Mutating a nanobody at its interface with a RidA family protein

The starting design was a nanobody (VHH) of 120 residues, modelled with all three of its CDR loops against a largely helical face of its target, a RidA family protein from Deinococcus.

Target sequence: MDKALSLQARTFRIGLDSEEAAAHAGLLSRQVYLVLGRLIAELRAQQCTLRDVHRLTFLVTDIGSMGEAYECLEQLNDLNDPPAGSAVVVPALTHSGALVEVECVCSPEGTRTPAKAPQG

Starting nanobody: QVQLQESGGGLVQAGGSLRLSCAASGSISEIFDTGWYRQAPGKEREQVAGISSRGRTRYADSVKGRFTISRDNDTVYLQMNSLKPEDTAVYYCAAGLGLSRGSISGIAYWGQGTQVTVSS

Computed backbone of the complex, before any changes:
Amino acid sequence: MDKALSLQARTFRIGLDSEEAAAHAGLLSRQVYLVLGRLIAELRAQQCTLRDVHRLTFLVTDIGSMGEAYECLEQLNDLNDPPAGSAVVVPALTHSGALVEVECVCSPEGTRTPAKAPQG
Amino acid sequence: QVQLQESGGGLVQAGGSLRLSCAASGSISEIFDTGWYRQAPGKEREQVAGISSRGRTRYADSVKGRFTISRDNDTVYLQMNSLKPEDTAVYYCAAGLGLSRGSISGIAYWGQGTQVTVSS
């Protein structure tokens, strides 16, 4: 595969590590906050912002947690160019105590800046 | 680690004004709402006001016309005018989802609180 394919959308999954999941077990809103904070940090590492996100999928372990996932998606609809969003219930997440993880698809704006870059 | 730091509380005579500030460190304000809540002795904590990252506001009926919530970068303010003895309470800043729409269940973090005392 050539280098042109490496410029395609990036897919990554964000969740708490094992210590964080244990420390915040049962605290869904806290876990959502922490997972979204890690998402922002990872987007920056990928040279992306929330505006570059095409899709977010919230993965939750319990049907009762779907409301918080949808509240988060409703919050994101206030952005100028919100990502497509969904939430799904899964049997288990990466670590015991984890209630939520997020899968993100983003594409960084151009890997080469033109002589006159578009004003973002 | 999100930390919310309230300031601006104190003692004021009825009819006076105070301005509370909520400074957030580690907050991801482009996603989450900020809210002001209060709790008088023996009463349940209630929302006073909420503001979204894009400036949508909500107020409790008891403070409409007297209190104004606003945002400047990562600091959220509550301007409290025409204060009454019944406004006496500990005031809390909170970060979470849906706070500009009146949600209570989406709070991820609370501040430590600042005392407001209105003397007659």

Residues are numbered sequentially along each chain, not by an antibody scheme. In CDR1, Ile31 and Phe32 covered a hydrophobic patch formed by the target's Tyr33, Leu36, Ile40 and Leu76. In CDR2, Arg54 and Arg56 met the target's Asp78, while CDR3 stretched between the target's Ser29 and Gln75. All structures here were computed, and each effect on binding reflects a prediction model's assessment of the interface, not a measurement. Each step mutated the parent, meaning the best nanobody up to that point.

The first step combined Arg56→Leu in CDR2 with Ala108→Trp in CDR3, and the predicted effect was strongly negative. Arg56 had formed a salt bridge with the target's Asp78, which leucine cannot do. Ala108 had rested on the target's Tyr33, its backbone hydrogen-bonded to Arg30, perhaps leaving no room for an indole ring. The variant could not be placed reliably, so either explanation was only an inference.

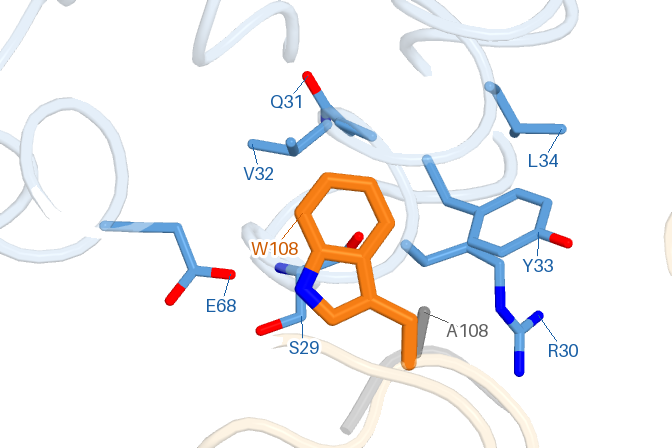
Ala108→Trp near the target's Arg30 and Tyr33, overlaid on the parent's pose, with the old side chain gray, the new one orange and target residues blue. Only one of the repeated predictions is pictured each time, with dashes for its possible hydrogen bonds; only those that persist from model to model count as bonds in the text.

With Asp33→Tyr in CDR1 and Arg101→Phe in CDR3, the nanobody was expected to be a much weaker binder. Asp33 had hydrogen-bonded to the target's Gln75, and Arg101 had paired with its Glu71. No dependable binding geometry emerged, but uncharged aromatic rings were plausibly a poor match for this polar, acidic stretch.

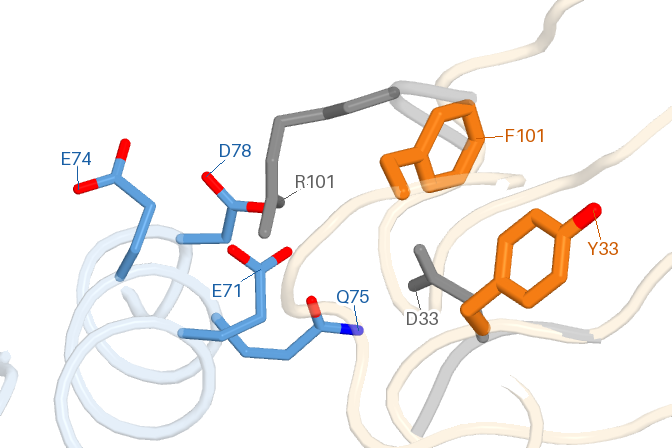
Asp33→Tyr and Arg101→Phe on the parent's pose, near the target's Glu71 and Gln75.

Ile28→Tyr in CDR1 and Leu97→Arg in CDR3 together had a large negative predicted effect. Ile28 had only grazed the target's Tyr33, whereas Leu97 had packed against its Cys72 and Gln75. The variant's position was uncertain; forcing a charge into a packing site may have been costly.

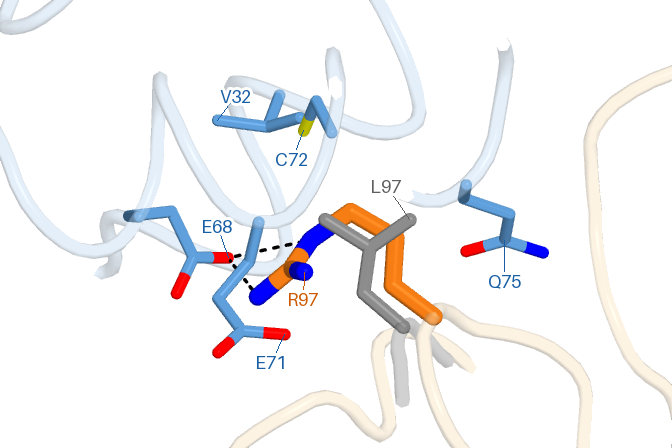
Leu97→Arg beside the target's Cys72 and Gln75.

The next step paired Arg54→Ser in CDR2 with Ile107→Asp in CDR3 and was expected to give a weaker binder. Arg54 had lain against the target's Asp78 and hydrogen-bonded to its backbone, while Ile107 had just brushed the target's Ser29. The new contacts could not be established, but both mutations made the nanobody more negative, which might not suit a site rich in carboxylates.

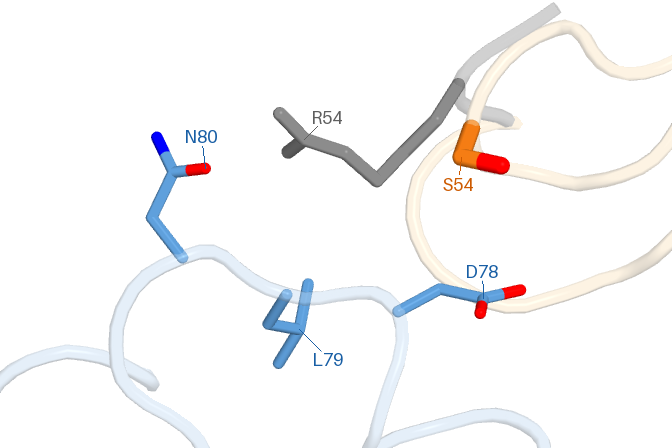
Arg54→Ser on the parent's pose, near the target's Asp78 and Leu79.

For Ile31→Leu in CDR1 with Tyr109→Arg in CDR3, the predicted effect was negative. Ile31 had fitted against the target's Leu36, Ile40 and Leu76, and Tyr109 against its Arg30 and Tyr33. Leucine branches differently from isoleucine, and arginine would replace an aromatic ring with a positive charge beside the target's Arg30. With no trustworthy model of this complex, neither cause could be singled out.

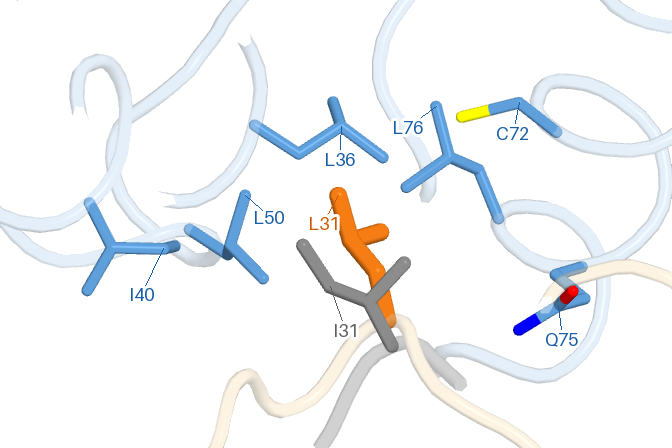
Ile31→Leu among the target's Leu36, Ile40 and Leu76.

Ile28→Tyr was then combined with Leu97→Ile, and the result was expected to be a stronger binder. Tyr28 packed against the target's Gly37, where the absence of a side chain can leave room for a ring. Ile97 kept the contacts with the target's Cys72 and Gln75 and added its Glu71. This variant became the parent. Because it differed from the earlier Tyr28 variant only at position 97, the comparison showed that the predictions greatly preferred isoleucine to arginine there.

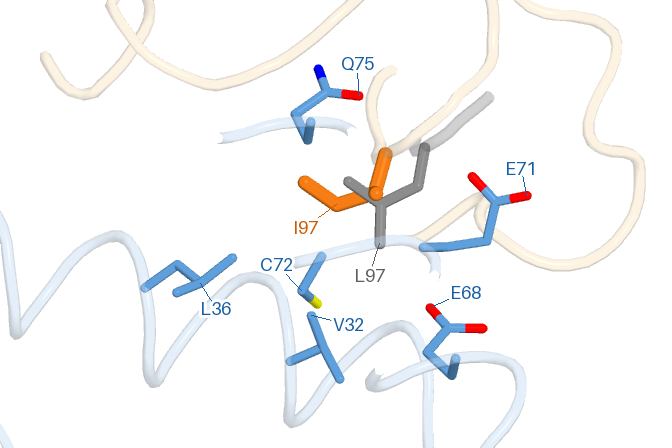
Leu97→Ile beside the target's Glu71, Cys72 and Gln75.

Arg56→Ile in CDR2 with Gly106→Ile in CDR3 gave what was expected to be a far weaker binder. Arg56 could no longer supply its salt bridge to the target's Asp78. Gly106 had skimmed the target's Ser29 and Glu68, where a branched side chain might crowd the surface or distort the loop, though the modelled complex was too uncertain to tell.

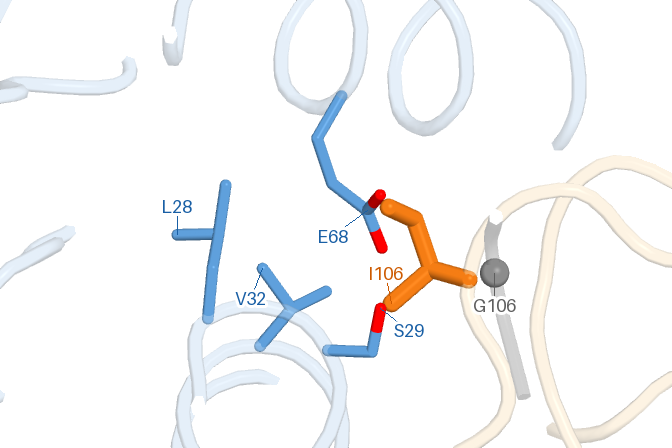
Gly106→Ile on the parent's pose, near the target's Ser29 and Glu68.

Within CDR3, Arg101→Lys and Ser105→Asn had a negative predicted effect. In this parent, Arg101 made a salt bridge and a hydrogen bond with the target's Glu71, leaned on its Glu74 and hydrogen-bonded to its Gln75. Lys101 engaged only the target's Glu74, through its side chain and backbone. Asn105 preserved the backbone hydrogen bond to the target's Ser29. The likelier cost was therefore at position 101, where lysine's amine could not span as many partners as arginine's broad guanidinium group.

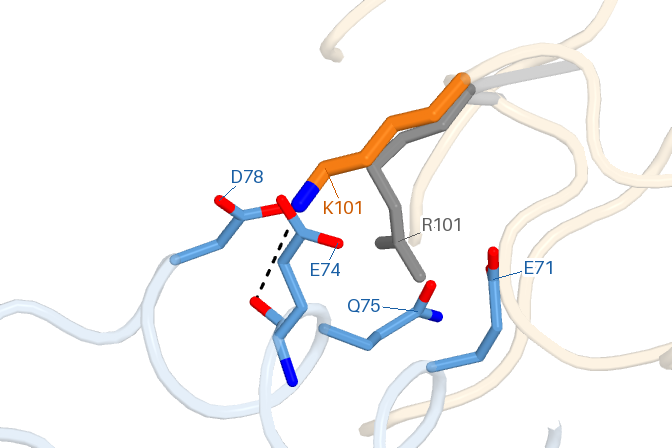
Arg101→Lys near the target's Glu71, Glu74 and Gln75.

Ile104→Gly and Ile107→Pro, also in CDR3, had a positive predicted effect. Ile104 had made no consistent contact, and Gly104 only grazed the target's Glu68 and Glu71. Pro107, like the isoleucine before it, brushed the target's Ser29. The gains appeared elsewhere: the nanobody's Ile31 reached the target's Leu79, Ile97 packed against the target's Glu68, and Ser103 hydrogen-bonded to the target's Glu71. Glycine permits unusual backbone angles and proline restricts them, so the pair may have helped the loop settle. Both were carried forward.

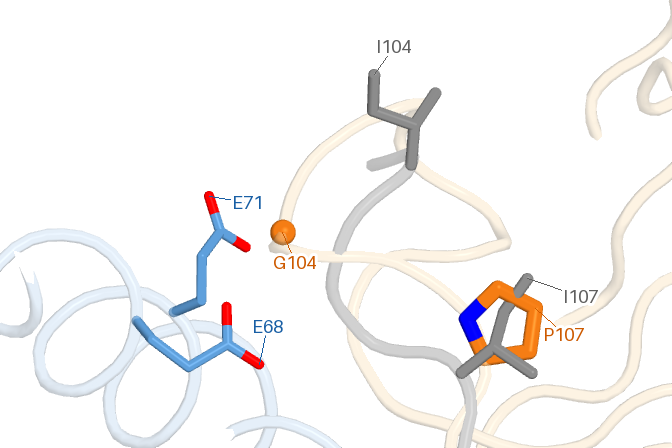
Ile104→Gly and Ile107→Pro with the target's Glu68 and Glu71, the previous nanobody overlaid on the new pose.

After Ser27→Met in CDR1 and Ile97→Leu in CDR3, the design was expected to be a much weaker binder. Ser27 had no lasting contact, and methionine added only a glancing one with the target's Tyr33. Ile97 now packed against the target's Val32, Glu68, Glu71, Cys72 and Gln75, but leucine lost Val32 and Glu68. CDR1 contacts shifted too: Tyr28 and Ile31 gained the target's Ile40 and Leu50, respectively, while Ile31 lost the target's Leu79 and Phe32 lost the target's Gly37.

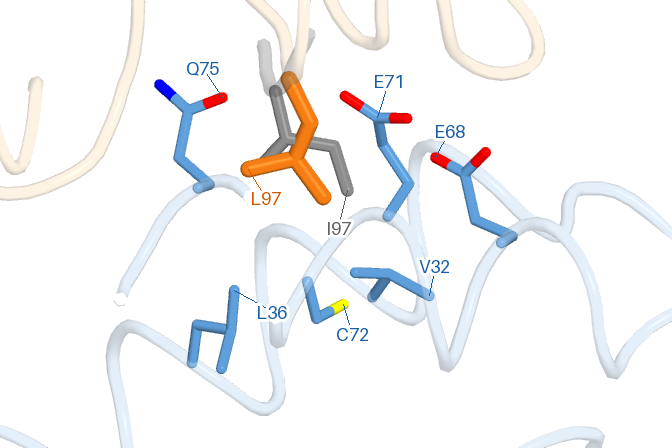
Ile97→Leu with the target's Val32, Glu68 and Cys72.

Tyr28→Ile with Ile97→Leu restored the starting residues at both positions, and the predicted effect was negative. Ile28 packed against the target's Tyr33, Gly37 and Ile40, whereas Tyr28 in this parent only grazed Tyr33. Yet the contacts with the target's Val32, Glu68, Leu79 and Gly37 lost in the previous step disappeared again. The repetition suggested that isoleucine's branch close to the backbone fitted position 97 better, although leucine was never tested alone.

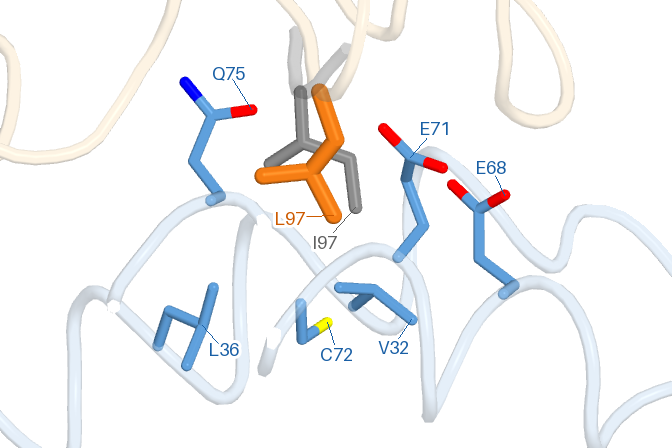
Ile97→Leu, from the variant also carrying Tyr28→Ile, near the target's Val32 and Glu68.

The predicted effect of Arg54→Ser in CDR2 with Ala108→Ser in CDR3 was large and negative. Ser54 still touched the target's Asp78, hydrogen-bonding to its side chain instead of its backbone. Ser108 kept alanine's contacts with the target's Arg30 and Tyr33 and traded packing on its Ser29 for a hydrogen bond. However, the nanobody's Arg101 and Ser105 lost hydrogen bonds to the target's Gln75 and Ser29, respectively. These modest changes did not fully explain so large a drop.

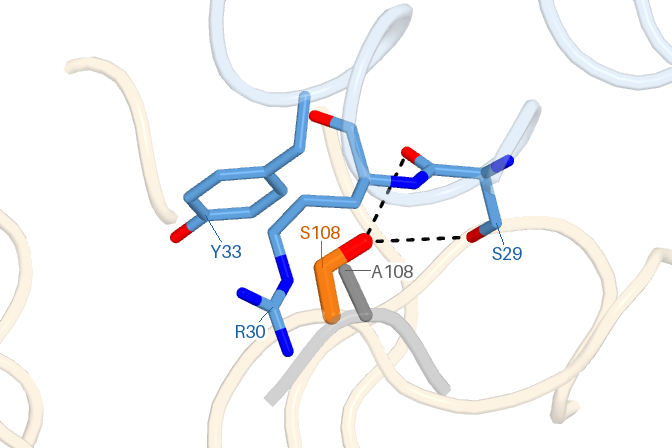
Ala108→Ser beside the target's Ser29, Arg30 and Tyr33.

A variant carrying Arg101→Lys and Ala108→Leu in CDR3 was expected to be a far weaker binder, and its placement was unreliable. It gave up the arginine that linked the target's Glu71, Glu74 and Gln75, along with the methyl group tucked against its Ser29 and Tyr33. Tryptophan, serine and leucine at position 108 had now all appeared in poorer designs, consistent with a tight nonpolar site, though each came with another mutation.

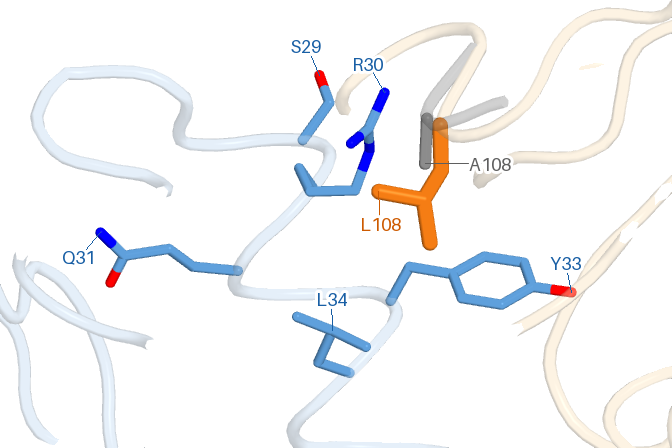
Ala108→Leu on the parent's pose, near the target's Ser29 and Tyr33.

Tyr28→Arg in CDR1 with Ile97→Thr in CDR3 had a strongly negative predicted effect. Tyr28 had been marginal to the interface, whereas Ile97 had packed between the target's Val32 and Cys72. Threonine shares isoleucine's branching but is smaller and polar, so it may have filled that space poorly. No credible pose was available to check this.

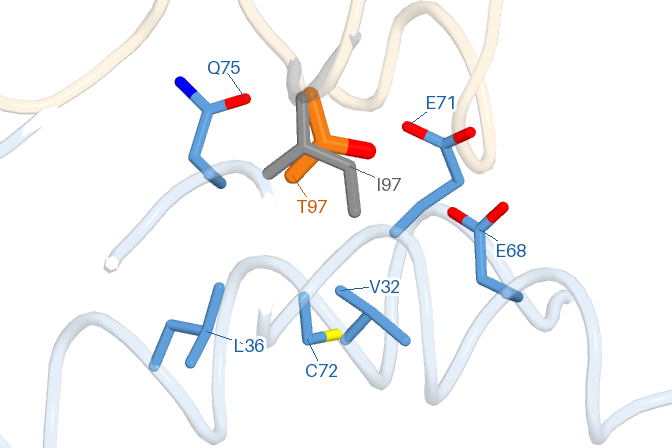
Ile97→Thr on the parent's pose, near the target's Val32 and Cys72.

Arg58→Tyr in CDR2 and Ser105→Ala in CDR3 produced a design expected to be a stronger binder. Neither residue at position 58 touched the target consistently. Ala105 gave up serine's side-chain hydrogen bonds to the target's Ser29 and Glu68, kept the backbone ones, and packed against Glu68. The nanobody's Ala108 lost its packing on the target's Ser29. The hydroxyl thus seemed dispensable, but the contacts did not clearly account for the gain. This variant became the parent.

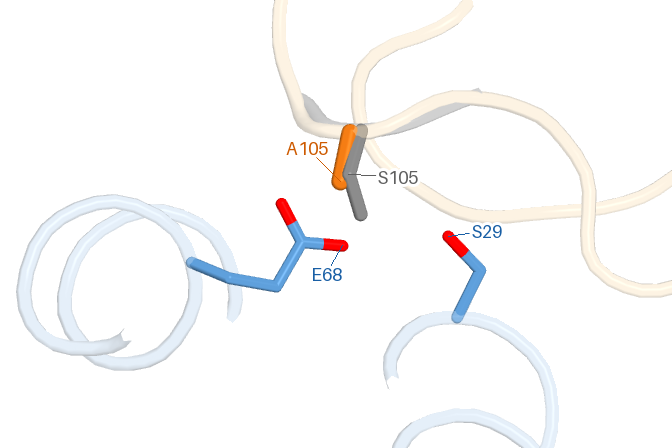
Ser105→Ala beside the target's Ser29 and Glu68.

With Asp33→Val in CDR1 and Gly96→Lys in CDR3, the predicted effect was sharply negative. Valine could not reproduce the hydrogen bond from the nanobody's Asp33 to the target's Gln75. Gly96 had lain close to the target's Tyr33 and Gln75, where lysine might not fit. The variant had no well-defined pose to distinguish these possibilities.

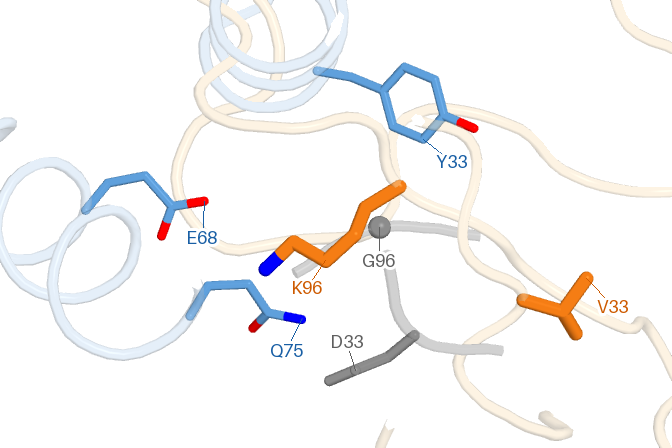
Gly96→Lys and Asp33→Val on the parent's pose, near the target's Tyr33 and Gln75.

The best design overall therefore carried Ile28→Tyr, Arg58→Tyr, Leu97→Ile, Ile104→Gly, Ser105→Ala and Ile107→Pro. Its interface was modelled with confidence, and it was expected to be a much stronger binder than the starting nanobody.

Final nanobody: QVQLQESGGGLVQAGGSLRLSCAASGSYSEIFDTGWYRQAPGKEREQVAGISSRGRTYYADSVKGRFTISRDNDTVYLQMNSLKPEDTAVYYCAAGIGLSRGSGAGPAYWGQGTQVTVSS

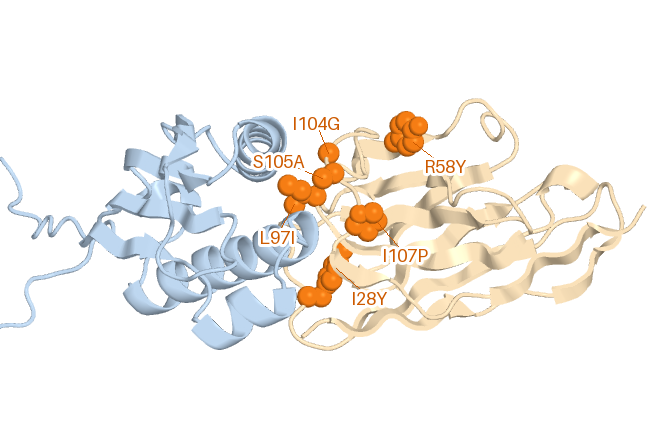
The final complex, with the target pale blue, the nanobody pale orange and side chains that differ from the start shown as orange spheres.

Against this target, the predictions favored hydrophobic packing flanked by positive charge, although paired mutations left most individual contributions uncertain. The nanobody's Ile31, Phe32 and Tyr109 covered the surface around the target's Tyr33, Leu36 and Ile40, and isoleucine at position 97 best suited the space by the target's Val32 and Cys72. Arginines at 54, 56 and 101 served the target's acidic Glu71, Glu74 and Asp78, while the nanobody's Asp33 hydrogen-bonded to the target's Gln75. Where CDR3 ran close to the target's Ser29 and Arg30, the favored design used backbone hydrogen bonds and small residues (Ala105, Gly106 and Ala108), with Gly104 and Pro107 possibly shaping the loop. The predictions argued against replacing those arginines, even with lysine at 101, against making position 97 polar or charged, and against adding bulk at 33, 96, 106 or 108.